# Designing a minibinder for a Bdellovibrio YceI-like protein

A loop methionine, flanked by a tyrosine and a glycine, is the landmark of this site, with side chains from several binder helices gathered around it. It belongs to a lipid/polyisoprenoid-binding YceI-like domain-containing protein from an unclassified Bdellovibrio. All structures and binding effects here are model predictions, so experiments might show something different.

Target sequence: MKFFAALFITTALSAGAFAQSVTVDVILNPMGDFKAKTGAVTGQALIKGDEVSAENIVVDLRTLKTGVELRDKHTQKHLDTSAFPEAVLVSATGKAGKGKGKIKIKGVEKDIEGTYKVEGKTLQANFKLTLSDFGITDISYMGVGVEDEVTLNVAIPVK

Starting binder, 64 residues: QENYTLEDLVALEVYRLWHPEKAGDEEAKRAFIEAYKKRHPEYFADRDAYIRLFLEVRRELRRQ

The predicted pose of the binder on its target:
């Protein structure tokens, strides 16, 4: 008795495998966490020698999803995405896995620092933001609140 | 069959509001309930207090 054991076709090459993304790790008080995610990211990193740079990386904040519709709506309201639909990495540079740059959210520009790595044709970066720096404050509902520091995990293509 | 007190069940409704995707994580539920009750003793100061919280959370859960 024989079964179909070898009828699989794995299409390993999809644009989605290297799609741009942002994941925001949110810590709650007194307990809990969730992730907010989007793939609506435009722009590229450039490599020149042992240095990387990026300009005008744009994230459509209206597309952030948390996995819970109510939480999505609260996220949109706190970010005021109807008035400020985008987060923009204005500029960034990096070398030896450490980077710095300038991000604009809700009309506020702030310096950021973080780490990155390049794997194939993708740059992956990790950095922290303080929500209150951008006027995003007092996030609580039913006695659960959002910690002021969030962590961003970003994937963008490298040119 | 969970061995939750009535106050635990109220805190659990807040957990379900915030973490519907983690409804089966019993360790996370217990950790949340303990931390929430400790953080907000005023919500659990008497029966009227935690019943008001329960009704409010249940109303919000029905809107989802």
């Amino acid at each position: 008795m024989k079964f179909f054991a070898a009828l699989f076709i794995t299409t390993a090459l999809s644009a989605g495998a290297f799609a741009q993304s942002v994941t925001v790790d949110v810590i709650l008080n007194p307990m809990g966490d969730f992730k907010a995610k989007t793939g609506a990211v435009t722009g590229q990193a450039l490599i020149k020698g042992d240095e990387v740079s990026a300009e005008n990386i744009v994230v459509d904040l209206r597309t952030l999803k948390t996995g819970v519709e109510l939480r999505d709506k609260h996220t949109q309201k706190h970010l005021d995405t109807s008035a400020f639909p985008e987060a923009v990495l204005v500029s960034a540079t990096g070398k030896a896995g450490k980077g710095k740059g300038k991000i604009k959210i809700k009309g506020v520009e702030k310096d950021i620092e973080g780490t990155y790595k390049v794997e194939g044709k993708t740059l992956q970066a990790n950095f922290k933001l303080t929500l209150s720096d951008f006027g995003i404050t007092d996030i609580s509902y039913m006695g659960v609140g959002v910690e002021d520091e969030v962590t961003l995990n970003v994937a963008i293509p490298v040119k | 069959q969970e061995n939750y007190t009535l106050e635990d069940l109220v805190a659990l409704e807040v957990y379900r509001l915030w973490h519907p995707e983690k409804a089966g994580d019993e360790e996370a539920k217990r950790a949340f309930i303990e931390a929430y009750k400790k953080r907000h003793p005023e919500y659990f100061a008497d029966r009227d207090a935690y019943i008001r919280l329960f009704l409010e959370v249940r109303r919000e859960l029905r809107r989802q």

That methionine, Met142, lies in the target loop running from Tyr141 to Val144. The site also includes the stretch from Leu28 to Asp33 and a patch formed by Val68, Leu70 and Arg71. Each design makes one replacement in the template, meaning the best binder so far, which is initially the starting sequence.

## R39K

The R39K design and the template are predicted to bind about equally. Arg39, on binder helix 2, rests against target Pro30. Lysine keeps that contact and the positive charge, and adds a hydrogen bond to target Asn29 without evident benefit. The template stays.

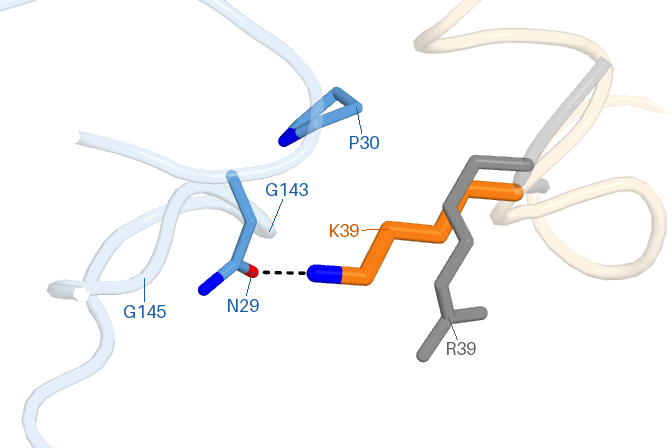
R39K near target Asn29 and Pro30, with the old side chain in gray, the new one in orange and target residues in blue. Only one of the repeated predictions is pictured each time, with dashes for its possible hydrogen bonds; only those that persist from model to model count as bonds in the text.

## E60V

Here is what E60V does in the model: it leaves affinity about unchanged. Glu60, on binder helix 4, lies against target Tyr141 and hydrogen-bonds to it. Valine keeps only the packing, and binder Trp18 stops packing against target Arg71. The hydrogen bond appears dispensable, but the template retains glutamate.

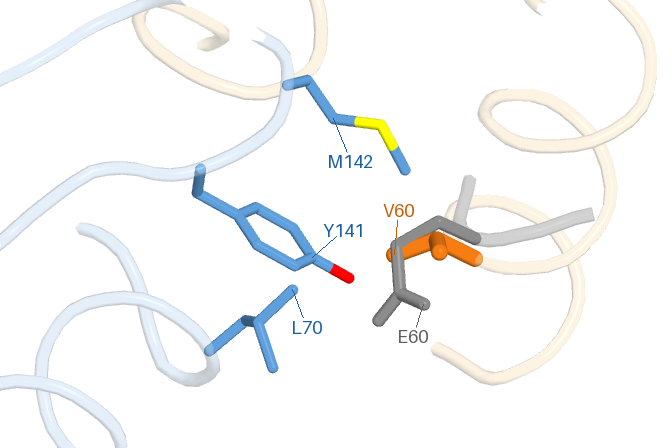
E60V beside target Leu70, Tyr141 and Met142.

## V14T

V14T is a predicted loss for binding. Val14, on binder helix 1, only grazes target Met142 and Val144. Threonine makes fuller contact with Met142, but may pay a price for placing a hydroxyl in nonpolar surroundings. Valine stays.

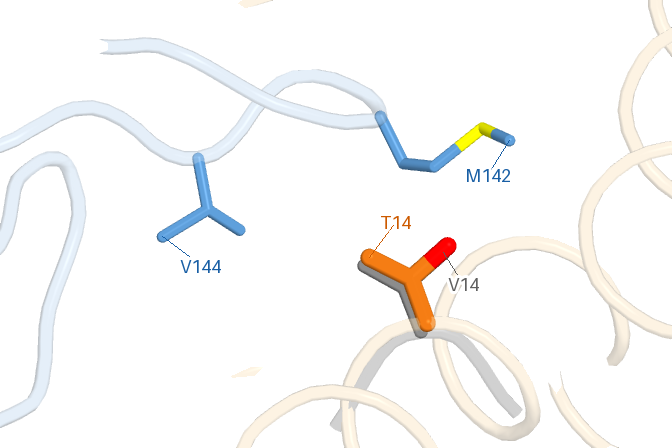
V14T with target Met142 and Val144.

## E56F

There is reason to expect that E56F weakens binding. On binder helix 4, both glutamate and phenylalanine lean on target Met142, so the contacts do not explain the loss. The replacement is dropped.

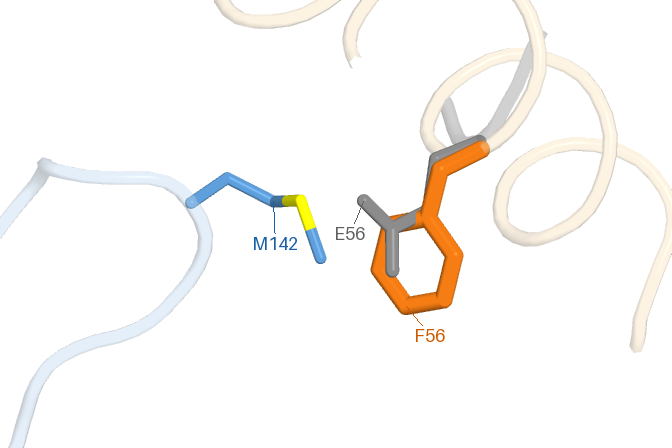
E56F next to target Met142.

## F32M

Set against the template, the F32M design is predicted to bind far more weakly. Phe32, on binder helix 2, spans target Met31 and Val144. With methionine, the binder has no reliable placement, suggesting that a flexible chain cannot stand in for the broad, rigid ring. Phenylalanine stays.

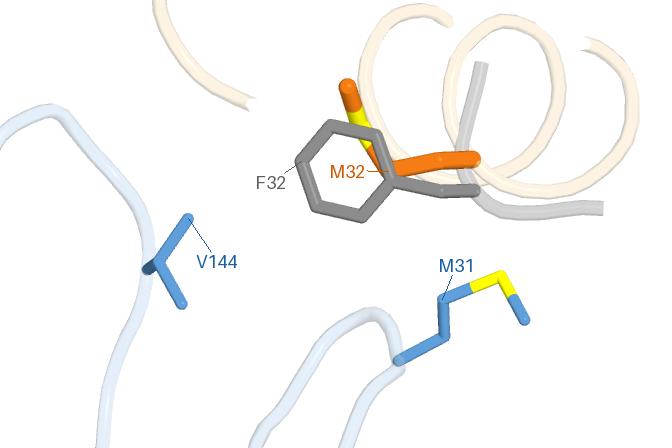
F32M with target Met31 and Val144.

## L17H

The computed effect of L17H is to lower affinity. Leu17, on binder helix 1, touches target Leu70, Tyr141 and Met142, whereas histidine reaches only Tyr141. Binder Glu60 also loses its hydrogen bond to Tyr141, and binder Tyr36 and Gln64 lose contact with target Pro30 and Leu70, respectively. A polar ring probably suits this greasy patch poorly, and leucine is kept.

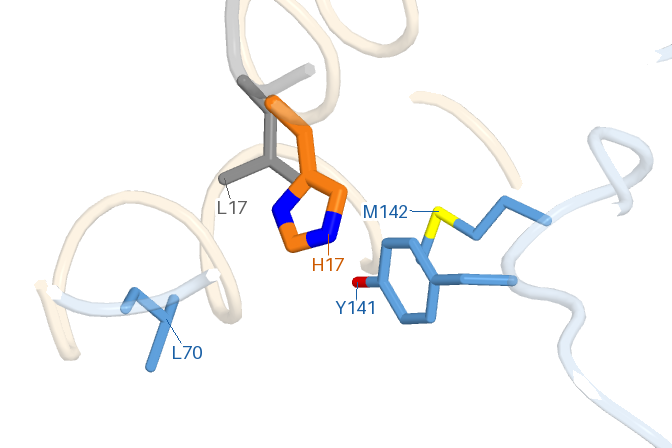
L17H facing target Leu70, Tyr141 and Met142.

## E21R

E21R is roughly binding-neutral in the model. Glu21, in a binder loop, forms a salt bridge with target Arg71, while arginine merely brushes target Gly67. Binder Trp18 trades target Leu28 for Val68 and Leu70, and binder Leu17 parts from target Tyr141 and Met142. The salt bridge seems nonessential, although this repacking may mask its value. The template is unchanged.

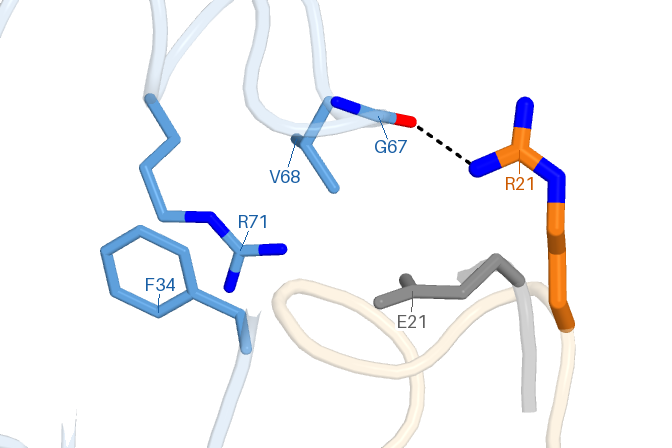
E21R near target Gly67, Val68 and Arg71.

## Y43D

Y43D can be expected to make binding weaker. Tyr43, on binder helix 3, covers target Gly143, where the lack of a side chain leaves the backbone accessible. Aspartate makes no lasting target contact, plausibly because it is too short and polar. Tyrosine stays.

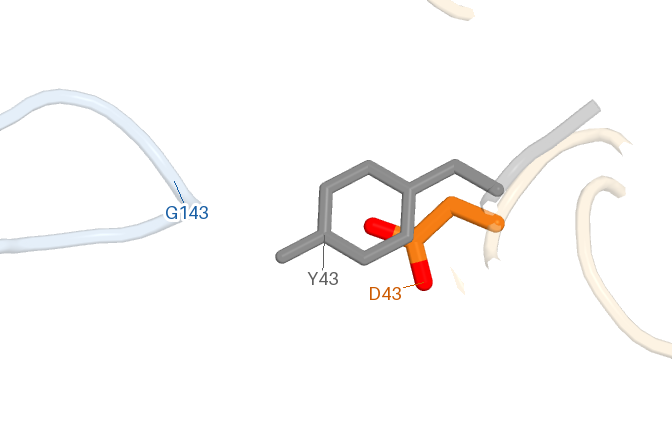
Y43D with target Gly143.

## H19P

Compared with the template, the H19P design has far weaker predicted binding. His19, in the loop after binder helix 1, sits against target Gly32. With proline, no dependable bound arrangement emerges, perhaps because its constrained backbone distorts the turn out of the helix. It is not adopted.

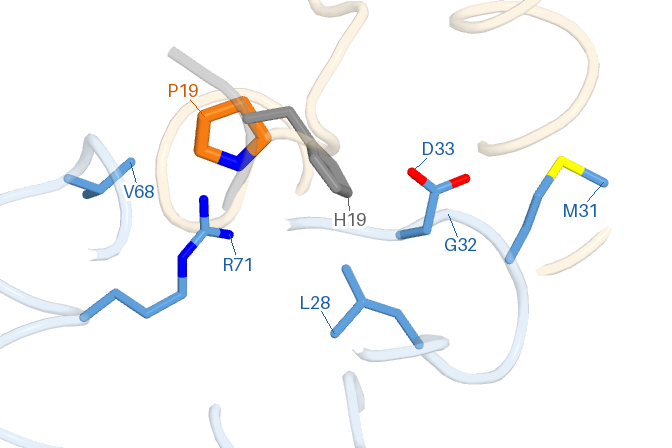
H19P near target Leu28, Gly32, Asp33 and Arg71.

## Y36T

Here is what Y36T does to this binder: it sharply lowers predicted affinity. Tyr36, on binder helix 2, contacts target Pro30, Gly143 and Val144 and hydrogen-bonds to the Met142 backbone. The threonine design cannot be placed with confidence, and so short a side chain probably cannot bridge these target loops. Tyrosine remains.

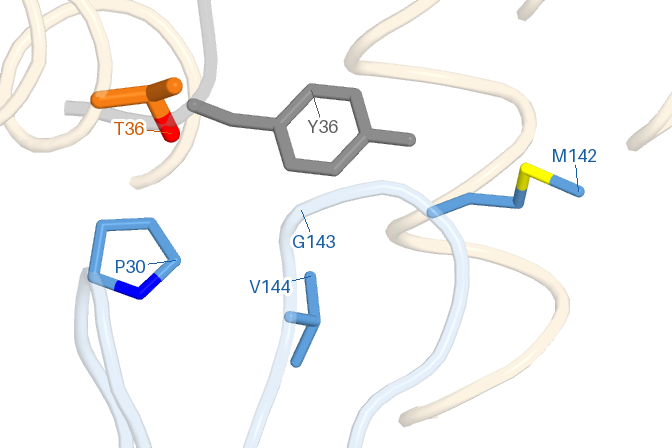
Y36T with target Pro30, Met142, Gly143 and Val144.

## H19A

H19A is a loss for modelled binding. Alanine gives up the binder loop's contact with target Gly32 and only skims target Arg71. This suggests that the position needs more bulk than a methyl group offers. The template is unchanged.

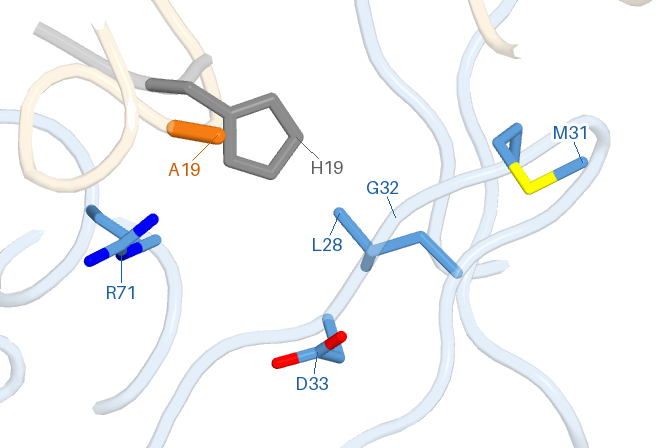
H19A with target Leu28, Gly32 and Arg71.

## E56L

E56L is expected to make binding neither stronger nor weaker. Leucine on binder helix 4 meets target Met142 as glutamate does, so the negative charge seems unnecessary here. The replacement is not carried forward.

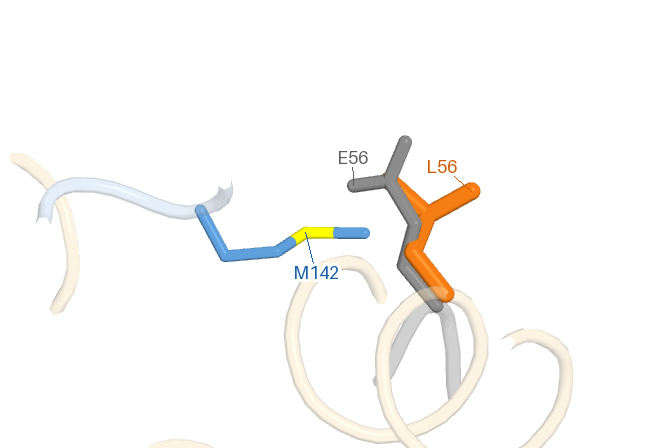
E56L beside target Met142.

## E56H

The E56H design about matches the template in predicted binding. Histidine also preserves the contact from binder helix 4 to target Met142. Charged, aliphatic and polar side chains all serve here, hinting that the difficulty with phenylalanine is its size. Glutamate stays.

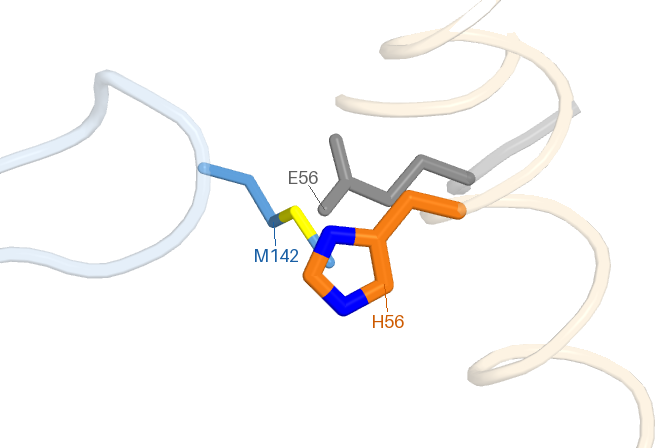
E56H with target Met142.

## W18L

The computed effect of W18L is to raise affinity. Trp18, on binder helix 1, contacts target Leu28, Arg71, Tyr141 and Val144 and hydrogen-bonds to the Tyr141 backbone. Leucine retains only the packing against Tyr141 and Val144, along with the hydrogen bond from the binder backbone to Arg71. Binder Tyr36 and Gln64 also let go of target Pro30 and Leu70, respectively.

These lost contacts do not explain a gain, though the smaller side chain may fit with less strain. This design becomes the template.

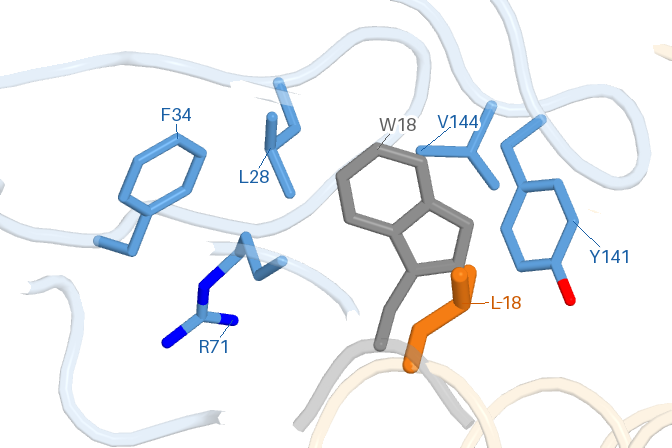
W18L among target Leu28, Arg71, Tyr141 and Val144.

## F32I

F32I is a large predicted loss for binding. Removing the binder's helix 2 ring from target Met31 and Val144 again leaves the complex without a trustworthy structure. Both isoleucine and methionine are hydrophobic, so aromatic shape is the likely requirement. The W18L template stands.

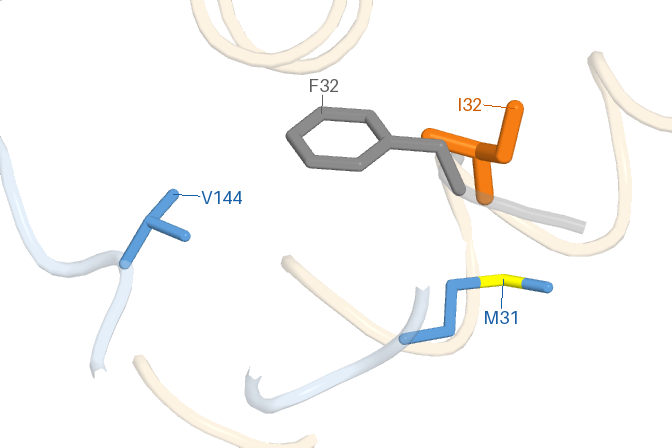
F32I beside target Met31 and Val144.

## H19F

There is reason to expect that H19F strengthens binding. In the W18L template, binder loop residue His19 makes only glancing contact with target Leu28, Met31, Gly32, Asp33 and Arg71. Phenylalanine settles against Leu28 and Gly32. Its larger, nonpolar ring probably covers surface that alanine cannot reach, without the backbone constraint of proline. H19F joins W18L in the template.

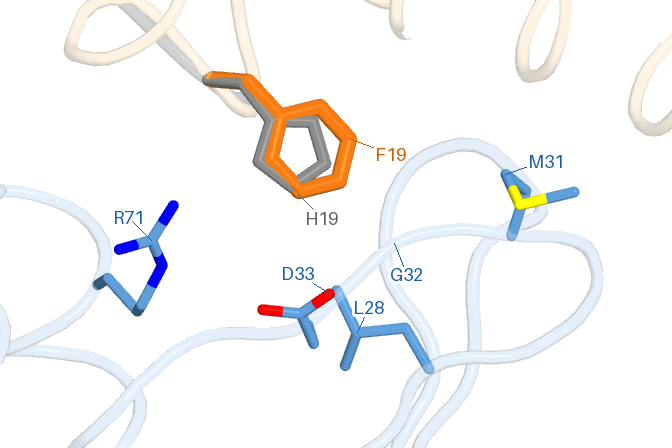
H19F with target Leu28, Met31, Gly32, Asp33 and Arg71.

## L18P

Against this template, the L18P design is predicted to bind far more weakly. Binder Leu18 nestles against target Tyr141 and Val144 while its backbone hydrogen-bonds to target Arg71. The proline design yields no convincing complex. Lacking an amide hydrogen, proline may disrupt the end of helix 1 and displace those contacts. Leucine stays.

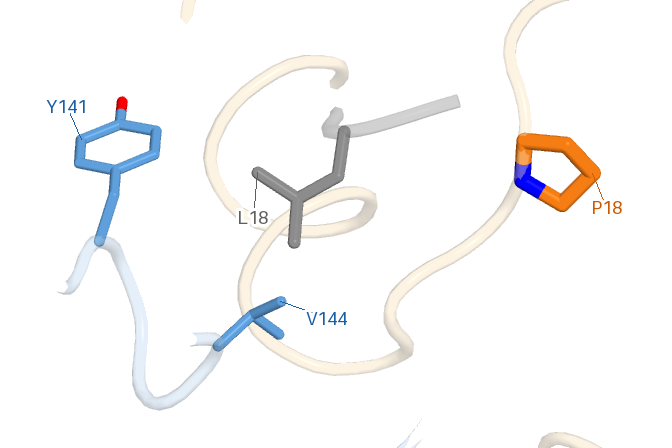
L18P laid onto the earlier design's pose, with target Tyr141 and Val144.

## The final design: W18L/H19F

The best design overall is W18L/H19F, which is predicted to bind far better than the starting binder and has a confidently modelled interface.

Final sequence: QENYTLEDLVALEVYRLLFPEKAGDEEAKRAFIEAYKKRHPEYFADRDAYIRLFLEVRRELRRQ

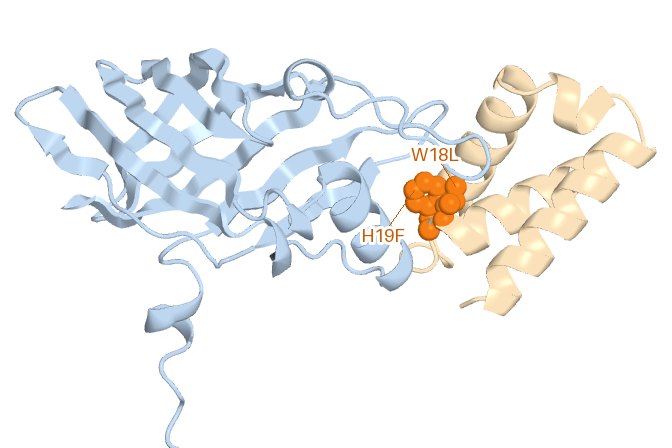
The whole final complex, with the target in pale blue, the binder in pale orange and the W18L/H19F side chains as orange spheres.

## What this target wants from a binder

The predictions favor well-fitted nonpolar side chains against the target's loops. On binder helix 2, they favor aromatic rings: Phe32 across target Met31 and Val144, and Tyr36 along the target loop from Met142 to Val144. On binder helix 1, they favor leucines at positions 17 and 18 against target Tyr141, followed by Phe19 in the loop over target Leu28 and Gly32. Phe19 is tested only alongside Leu18, so its benefit may depend on that neighbor. Binder Val14 and Tyr43 are also preferred to the polar replacements tried, although neither makes a firm target contact in the final complex.

Binder positions 21, 39, 56 and 60 are more tolerant, and none of the replacements there improves predicted binding. The predictions argue against proline at 18 or 19, alanine at 19, histidine at 17, phenylalanine at 56, and giving up the ring at 32 or 36.